Engineer: The target is [ribosomal protein bS18]-alanine N-acetyltransferase from Sutterellaceae, possibly a single domain of it.

Target sequence: MQFRSMVPTDLPTVAALSKAADPFGWTLRNFQDAIASGYLMTLVCDDVGAIVGYSVVMQVFDEAELLEIAVDPAYQGRGYGKALLAHTLELTKRRAALKMHLEVRVGNSRARAMYEKAGFVQVGLRKGYYPCDTGREDAVLMCLDRSAD

Starting minibinder: LEKLSEEELREALERYPGRRFAVELDDGESYVVVLTPEGKYRVYYPPPDREPPEPAILVRADRGTLDRLAELLQ

In silico complex, binder last:
Amino acid sequence: MQFRSMVPTDLPTVAALSKAADPFGWTLRNFQDAIASGYLMTLVCDDVGAIVGYSVVMQVFDEAELLEIAVDPAYQGRGYGKALLAHTLELTKRRAALKMHLEVRVGNSRARAMYEKAGFVQVGLRKGYYPCDTGREDAVLMCLDRSAD
Amino acid sequence: LEKLSEEELREALERYPGRRFAVELDDGESYVVVLTPEGKYRVYYPPPDREPPEPAILVRADRGTLDRLAELLQ
Repeated sequence: MQFRSMVPTDLPTVAALSKAADPFGWTLRNFQDAIASGYLMTLVCDDVGAIVGYSVVMQVFDEAELLEIAVDPAYQGRGYGKALLAHTLELTKRRAALKMHLEVRVGNSRARAMYEKAGFVQVGLRKGYYPCDTGREDAVLMCLDRSAD
Repeated sequence: LEKLSEEELREALERYPGRRFAVELDDGESYVVVLTPEGKYRVYYPPPDREPPEPAILVRADRGTLDRLAELLQ
């Protein structure tokens, strides 16, 4: 697998991937605003260069927010998500981020387990944070604190 | 540097989703405010050494305005 930065020509593919992974995922406009704002926009690709997943990080001072991370549903369960998370955390560590924050749907057990294994801990709960088919879903707030490292 | 009302700050944030705004308060403290691309407010406290923030749009506002924006995220 290979990692690279997003460029504007990737965004239609990334937006389609986002919707395939989550019907409430980011729009093309959301990705355009993020790239224009200088966010850390990372792709994971297979061995032939096909886009398999992405992450979006906003960093302010020594804090970073993992705003989006997704893997193409056809490529899930193959370690791409774990590898993308590890690469993203290393990139932010190199940029002197001491903390990484994220929100995750309470029902997304697979993502929550992946974050816990990477050292994230739950630091809060936000009621009704995400839309869903039947109304709204709570978010678990998680943090990886590297300030002691 | 012109001081923005609450409405003016909200409008500026909405015009530039994702952009970092360095908000200087009357007491000299500065915070970073972002309206994320998906529409969430974030407020960041500067580090203790008060290093200049990353490239950001500079504005002034009252602490009351900043506190109201921070409450919308709670």

Analyst: All the structures and binding effects discussed here are computed predictions, not measurements.

Engineer: With the starting design as the reference, what happens when the binder takes Arg42 to Leu and Pro46 to Arg?

Analyst: That mutant is predicted to bind far worse. In the reference, Arg42 on the binder's third strand lies against target Met58 and forms salt bridges with target Glu65 and Glu103, while Pro46, in a loop, touches target Phe61. The mutant cannot be placed reliably on the target. Leucine cannot pair with glutamate, which is a plausible cause, but the swaps come together and either could contribute.

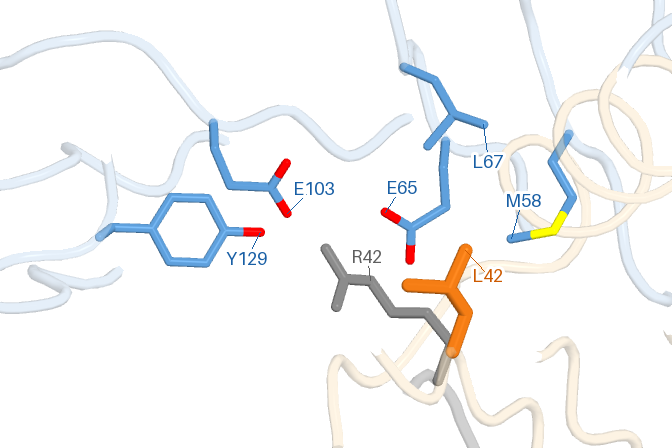
Binder Arg42 to Leu is overlaid on the reference pose near target Met58, Glu65 and Glu103, with the old side chain gray, the new one orange and target residues blue. These views use one predicted model apiece and draw its polar contacts as dashes; the discussion ignores those that don't recur across predictions.

Engineer: What about Gly18 to Lys together with Arg20 to Met?

Analyst: It comes out far behind in the prediction. In this binder loop, the Gly18 backbone hydrogen-bonds to target Tyr39, and Arg20 bonds to the backbone of target Ser37 and Gln59 while resting against Val60. No dependable complex emerges for the mutant. Lysine may disfavor a bend that glycine allows, or methionine may offer too little in exchange for arginine's bonds.

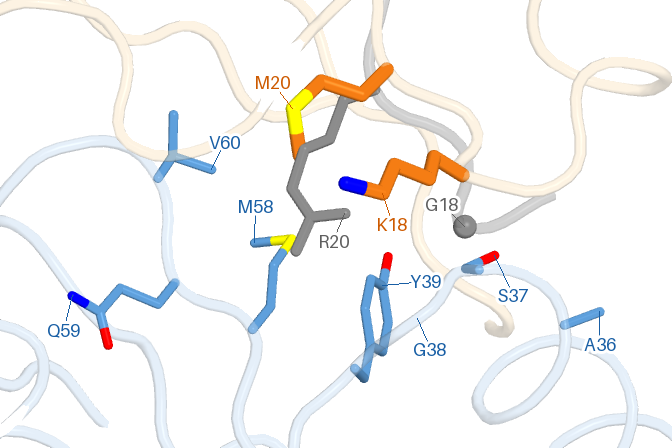
Binder Gly18 to Lys and Arg20 to Met are shown with target Ser37, Tyr39, Gln59 and Val60.

Engineer: And the residue between them, Arg19 to Tyr?

Analyst: The swap is predicted to be tolerated, with no real gain, so the reference stays. Arg19 hydrogen-bonds to target Ser37 through its backbone, whereas tyrosine leans against that serine. Elsewhere, binder Arg50 picks up a contact with target Phe61. The arginine side chain at 19 appears dispensable.

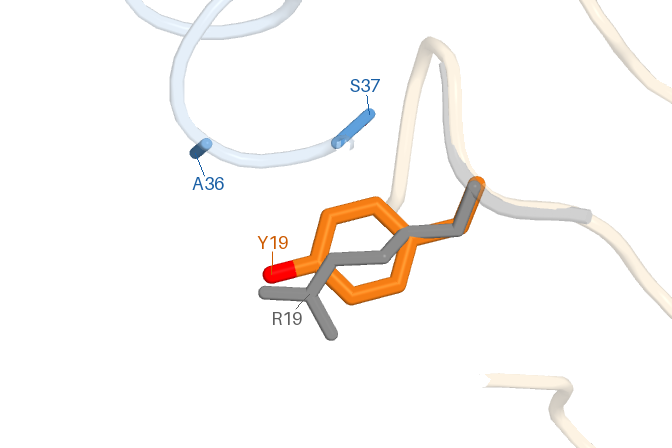
Binder Arg19 to Tyr is shown beside target Ala36 and Ser37.

Engineer: How does Tyr44 to Phe fare?

Analyst: It is about level by the score and is not kept. Tyr44, on the third strand, nestles among target Met58, Val60, Phe61 and Glu65, and hydrogen-bonds to that glutamate. Phenylalanine keeps the hydrophobic contacts and touches target Glu63 instead of Glu65, which binder Arg42 now lies against. The hydroxyl seems to add little.

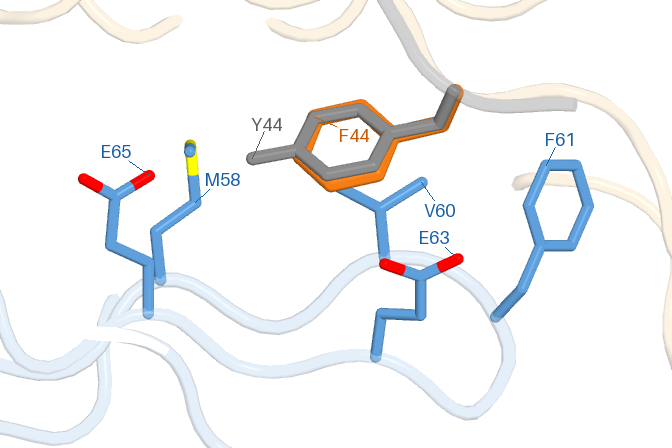
Binder Tyr44 to Phe is shown among target Met58, Val60, Phe61, Glu63 and Glu65.

Engineer: What do Val34 to Arg and Lys40 to Arg do as a pair?

Analyst: They are predicted to be severely damaging. Val34, on the binder's second strand, meets target Met58, and Lys40, on the third, lies along target Tyr129. The mutant has no trustworthy bound arrangement. A long, charged side chain may fit poorly in valine's small hydrophobic spot, though the swap at 40 could also be responsible.

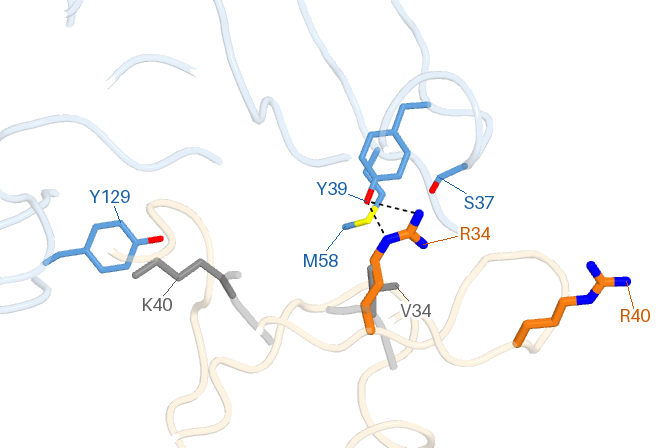
Binder Val34 to Arg and Lys40 to Arg are shown with target Ser37, Tyr39, Met58 and Tyr129.

Engineer: Suppose the only swap is Arg42 to Met.

Analyst: That mutant is predicted to bind far more weakly, and its position on the target is uncertain. Methionine could in principle preserve the contact with target Met58, but not the salt bridges to Glu65 and Glu103. Since nothing else changes, this suggests that the acidic patch needs a positive partner here.

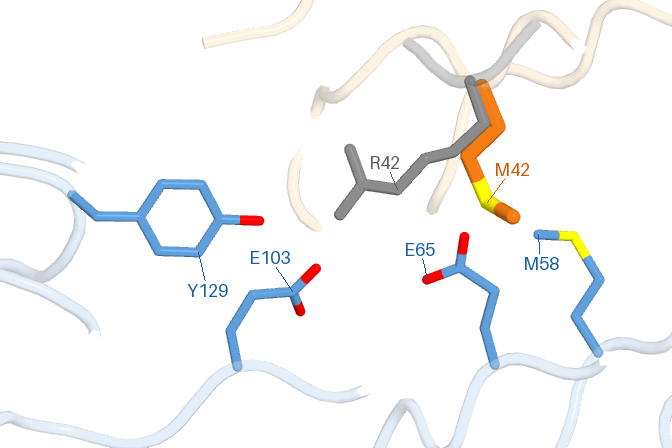
Binder Arg42 to Met is overlaid on the reference pose near target Met58, Glu65, Glu103 and Tyr129.

Engineer: What does Tyr44 to Ile give?

Analyst: A mutant that is far inferior by the score. Tyrosine's contacts with target Met58, Val60, Phe61 and Glu65 give way to an unresolved interface. Because phenylalanine is tolerated, the missing hydroxyl is an unlikely explanation. A short, branched side chain probably cannot cover the surface that a flat ring does.

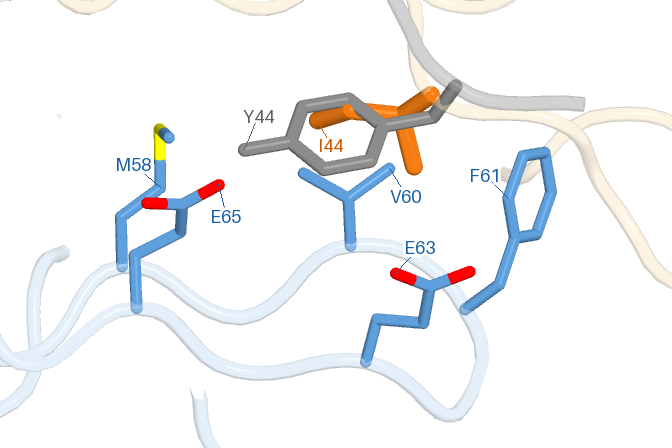
Binder Tyr44 to Ile is overlaid on the reference pose near target Met58, Val60, Phe61 and Glu65.

Engineer: And Pro55 to Gly?

Analyst: It comes out ahead in the prediction and becomes the reference. Neither residue at this loop position makes a lasting contact with the target. The gains lie elsewhere: binder Arg20 meets target Tyr39, binder Thr36 meets target Met58, and binder Arg50 meets target Phe61. A more flexible loop may let the binder settle differently, an indirect effect that the contacts alone cannot establish.

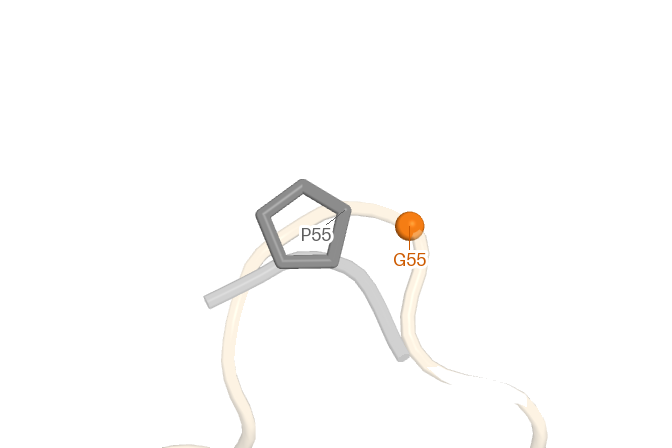
Binder Pro55 to Gly is shown, with no target residue near enough to draw.

Engineer: With Gly55 in place, what about Val32 to Met?

Analyst: This mutant is predicted to bind worse, so valine stays. Both side chains reach from the second strand to target Val60 and Phe61, but with methionine present, binder Tyr44 loses touch with Phe61. The longer chain may crowd its neighbor on the same hydrophobic patch.

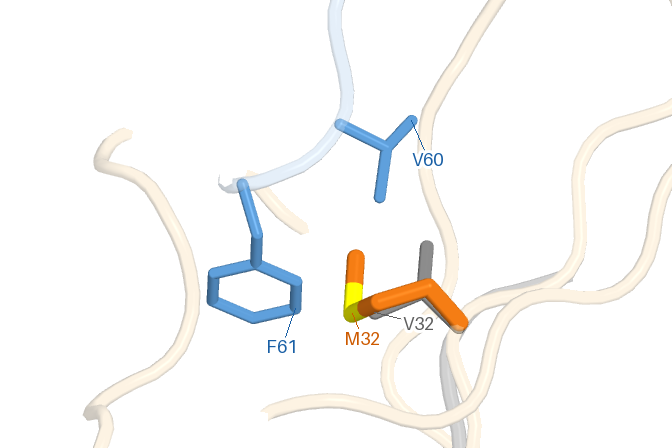
Binder Val32 to Met is shown against target Val60 and Phe61.

Engineer: How does Lys40 to Ile compare?

Analyst: It falls far behind in the prediction. In the current reference, Lys40 forms a salt bridge with target Glu103 and both touches and hydrogen-bonds to target Tyr129. The mutant finds no convincing placement. Isoleucine lacks lysine's reach and charged tip, and losing those polar interactions is the likely cost.

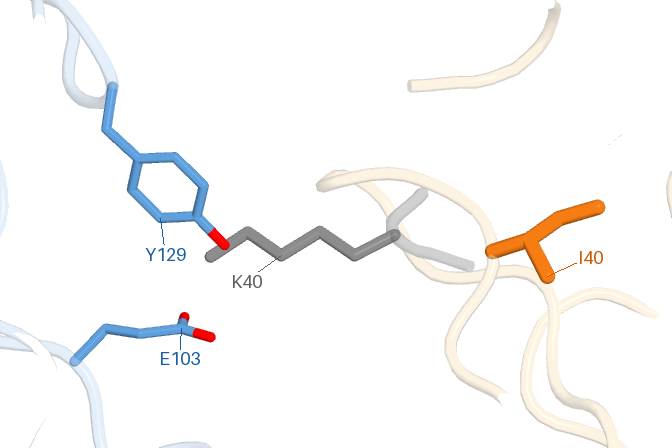
Binder Lys40 to Ile is overlaid on the reference pose near target Glu103 and Tyr129.

Engineer: What happens with Arg20 to Phe plus Leu73 to Ala?

Analyst: The pair is predicted to be advantageous, and both swaps enter the reference. Phe20 gives up arginine's hydrogen bonds to the backbone of target Ser37 and Gln59, keeps contact with Tyr39 and Val60, and adds Met58. Binder Gly18 gains a backbone bond to target Ser37, while binder Tyr44 loses its bond to target Glu65. Position 73, in the second helix, only grazes target Arg126 either way. The ring plausibly suits its hydrophobic surroundings, but neither swap is isolated.

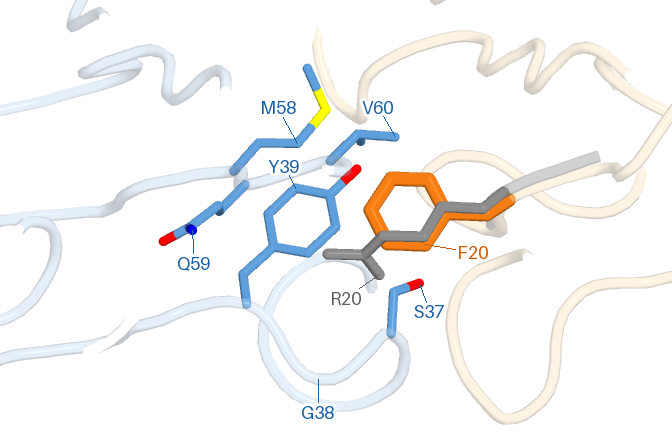
Binder Arg20 to Phe is shown with target Ser37, Tyr39, Met58, Gln59 and Val60.

Engineer: What about combining Val34 to Leu with Tyr44 to Phe?

Analyst: By the score, that is greatly inferior. Leu34 still meets target Met58, and Phe44 keeps target Met58, Val60 and Phe61 but loses Glu63. The backbone bonds from binder Arg19 to target Ser37 and from binder Pro37 to target Asn30 disappear. Binder Thr36 also leaves Met58, and binder Lys40 sits near the like charge of target Arg126. Phe44 is tolerated in the starting design, so leucine's bulk may be shifting the binder, although the background now differs.

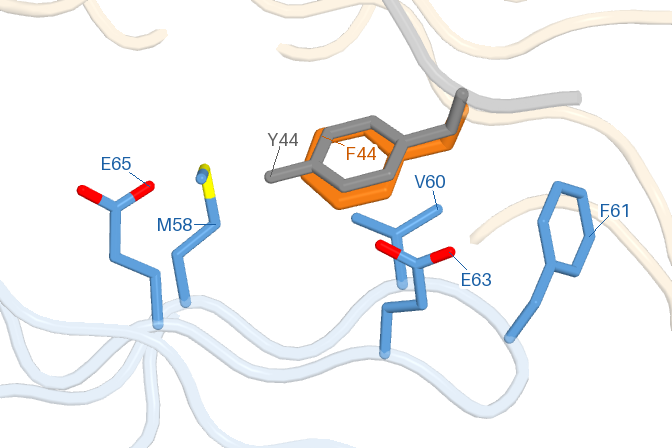
Binder Tyr44 to Phe is shown near target Met58, Val60, Phe61, Glu63 and Glu65.

Engineer: And Pro46 to Gln?

Analyst: It is predicted to bind much more tightly and becomes the reference. Glutamine touches target Phe61 as proline does, and binder Tyr44 loses its contact with that ring, so the contacts do not explain the gain. Removing proline's backbone constraint may help the loop fit.

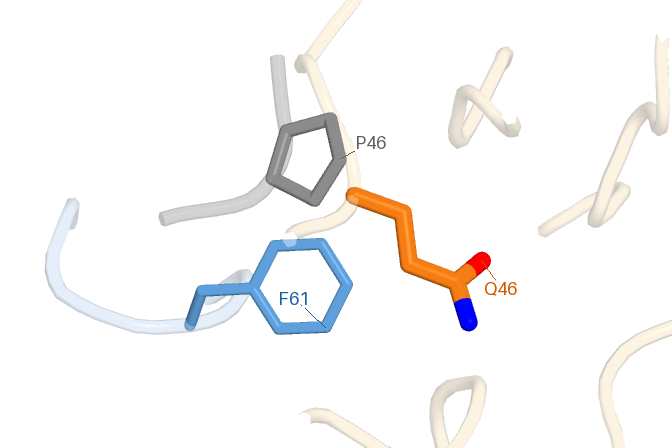
Binder Pro46 to Gln is shown beside target Phe61.

Engineer: From there, what do Pro17 to Tyr and Gln46 to Met do?

Analyst: They come out about even in the prediction, and neither is carried forward. Pro17, in a loop, only brushes target Asp33 and Ser37, whereas tyrosine rests against Asp33. Met46 maintains the contact with target Phe61. Binder Glu38 gains a hydrogen bond to target Trp26 but also nears the negative charge of target Glu68, so small gains and costs may cancel.

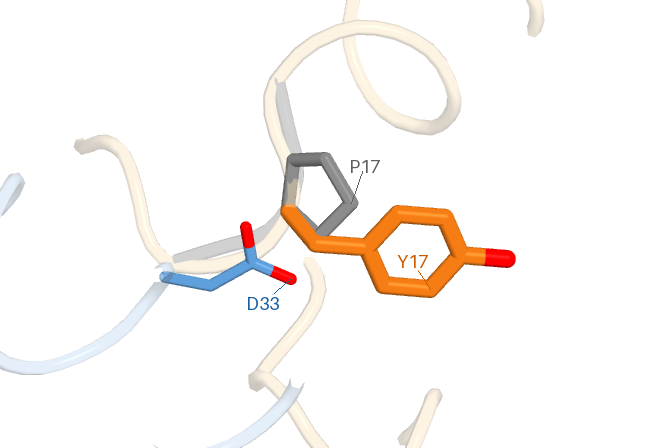
Binder Pro17 to Tyr is shown beside target Asp33.

Engineer: How about Pro37 to Tyr with Pro47 to Ile?

Analyst: That mutant is predicted to bind much worse. Loop residue Pro37 tucks among target Trp26, Asn30, Asp33, Ala34 and Tyr39, with a backbone bond to Asn30. Tyrosine still touches Trp26, Asn30 and Asp33 and bonds to the Ala34 backbone, but loses Tyr39 and the Asn30 bond. Ile47 only skims target Phe61, which Pro47 lies against. Binder Pro53 also leaves Phe61, and binder Arg19 loses its bond to target Ser37. Binder Glu38 trades packing against Trp26 for a hydrogen bond and approaches target Glu68. Both loops seem disturbed, so the blame cannot be divided.

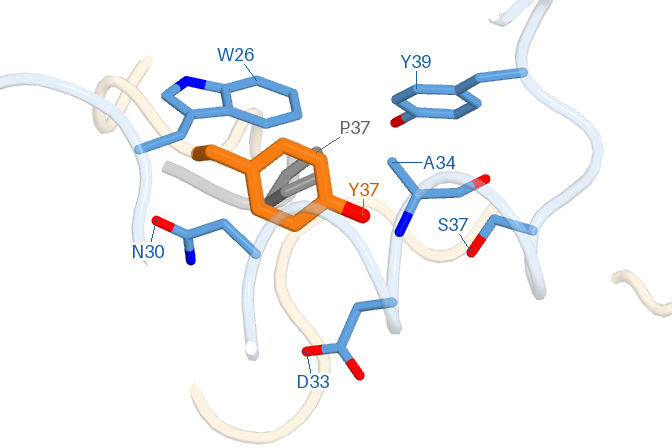
Binder Pro37 to Tyr is shown among target Trp26, Asn30, Asp33, Ala34 and Tyr39.

Engineer: What is the effect of Phe20 to Val?

Analyst: It is predicted to be highly damaging. Phe20 spans target Tyr39, Met58 and Val60, and with valine no reliable binding mode remains. Arginine and phenylalanine both support an interface here, so valine is probably too short to reach across.

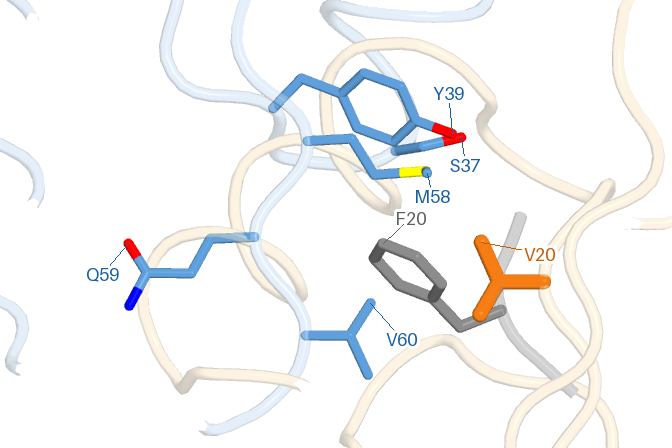
Binder Phe20 to Val is overlaid on the reference pose near target Tyr39, Met58 and Val60.

Engineer: And Tyr45 to Ile?

Analyst: The swap is predicted to be tolerated, leaving the reference unchanged. Either residue makes only glancing contact with target Phe61. Neighboring side chains on a strand point in opposite directions, which may explain why position 45 accepts a swap that 44 does not.

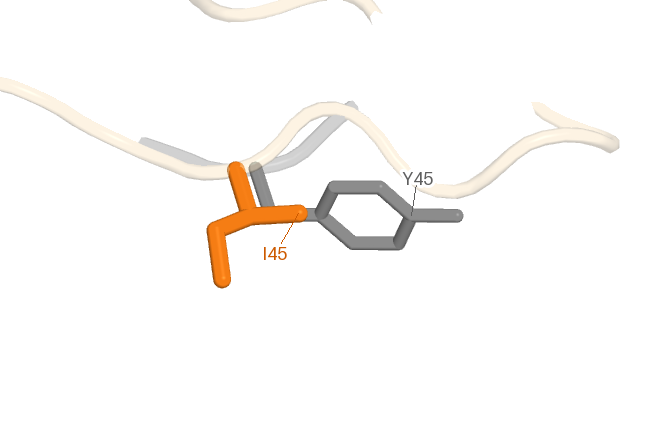
Binder Tyr45 to Ile is shown, with no target residue within drawing range.

Engineer: What does Pro17 to Tyr do alone?

Analyst: It is roughly equal by the score and is not adopted. Tyrosine again turns a faint contact with target Asp33 into a fuller one, and binder Glu38 again bonds to target Trp26, without evident benefit. Since the result is similar with or without Met46, methionine seems to serve about as well as glutamine there.

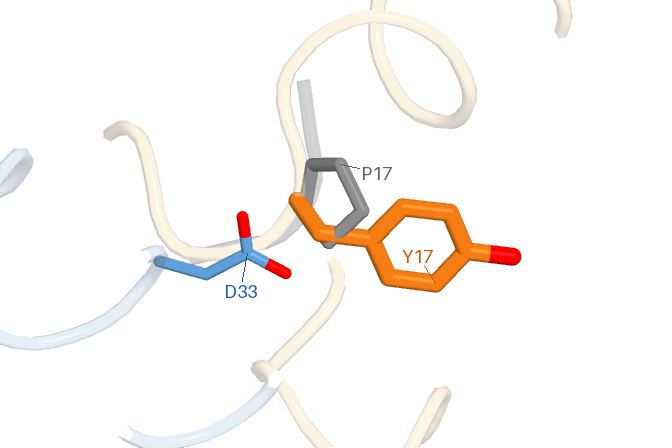
Binder Pro17 to Tyr is shown with target Asp33.

Engineer: Which design is best overall?

Analyst: The one carrying Arg20 to Phe, Pro46 to Gln, Pro55 to Gly and Leu73 to Ala. It is predicted to bind far better than the start, and its interface is modelled with confidence.

Its sequence: LEKLSEEELREALERYPGRFFAVELDDGESYVVVLTPEGKYRVYYQPPDREPPEGAILVRADRGTLDRLAELAQ

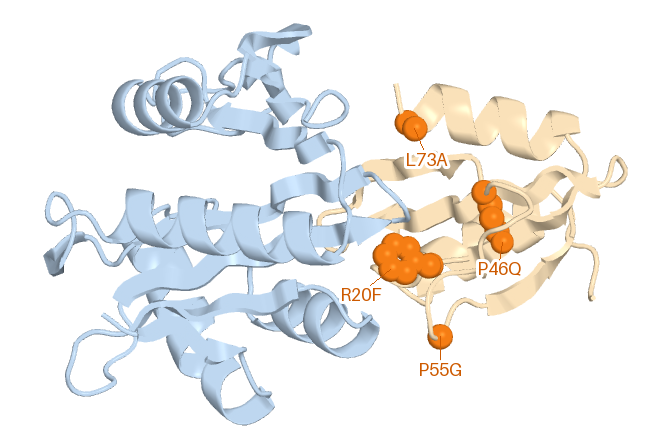
The whole complex is shown with the target pale blue, the binder pale orange and the side chains that differ from the start as orange spheres.

Engineer: So what does this target want from a binder?

Analyst: The predictions favor hydrophobic cover over target Tyr39, Met58, Val60 and Phe61, supplied by aromatic rings at binder positions 20 and 44 and compact valines at 32 and 34. Beside that patch they favor positive charge, with binder Arg42 pairing with target Glu65 and Glu103, and binder Lys40 reaching Glu103 and Tyr129.

In the loops, they favor keeping binder Pro37 against the target's Asn30 to Ala34 stretch, and the backbone of binder Gly18 and Arg19 bonded around target Ser37 and Tyr39. Binder Pro47, Arg50 and Pro53 gather around target Phe61, with glutamine or methionine preferred to proline at 46, and glycine preferred at 55. Positions 17, 19 and 45 show some latitude.

They disfavor removing the charge at 40 or 42, putting short, branched residues at 20 or 44, and lengthening 32. Larger residues at 18, 34 and 37 and replacement of Pro47 also look risky, though that evidence comes only from paired swaps.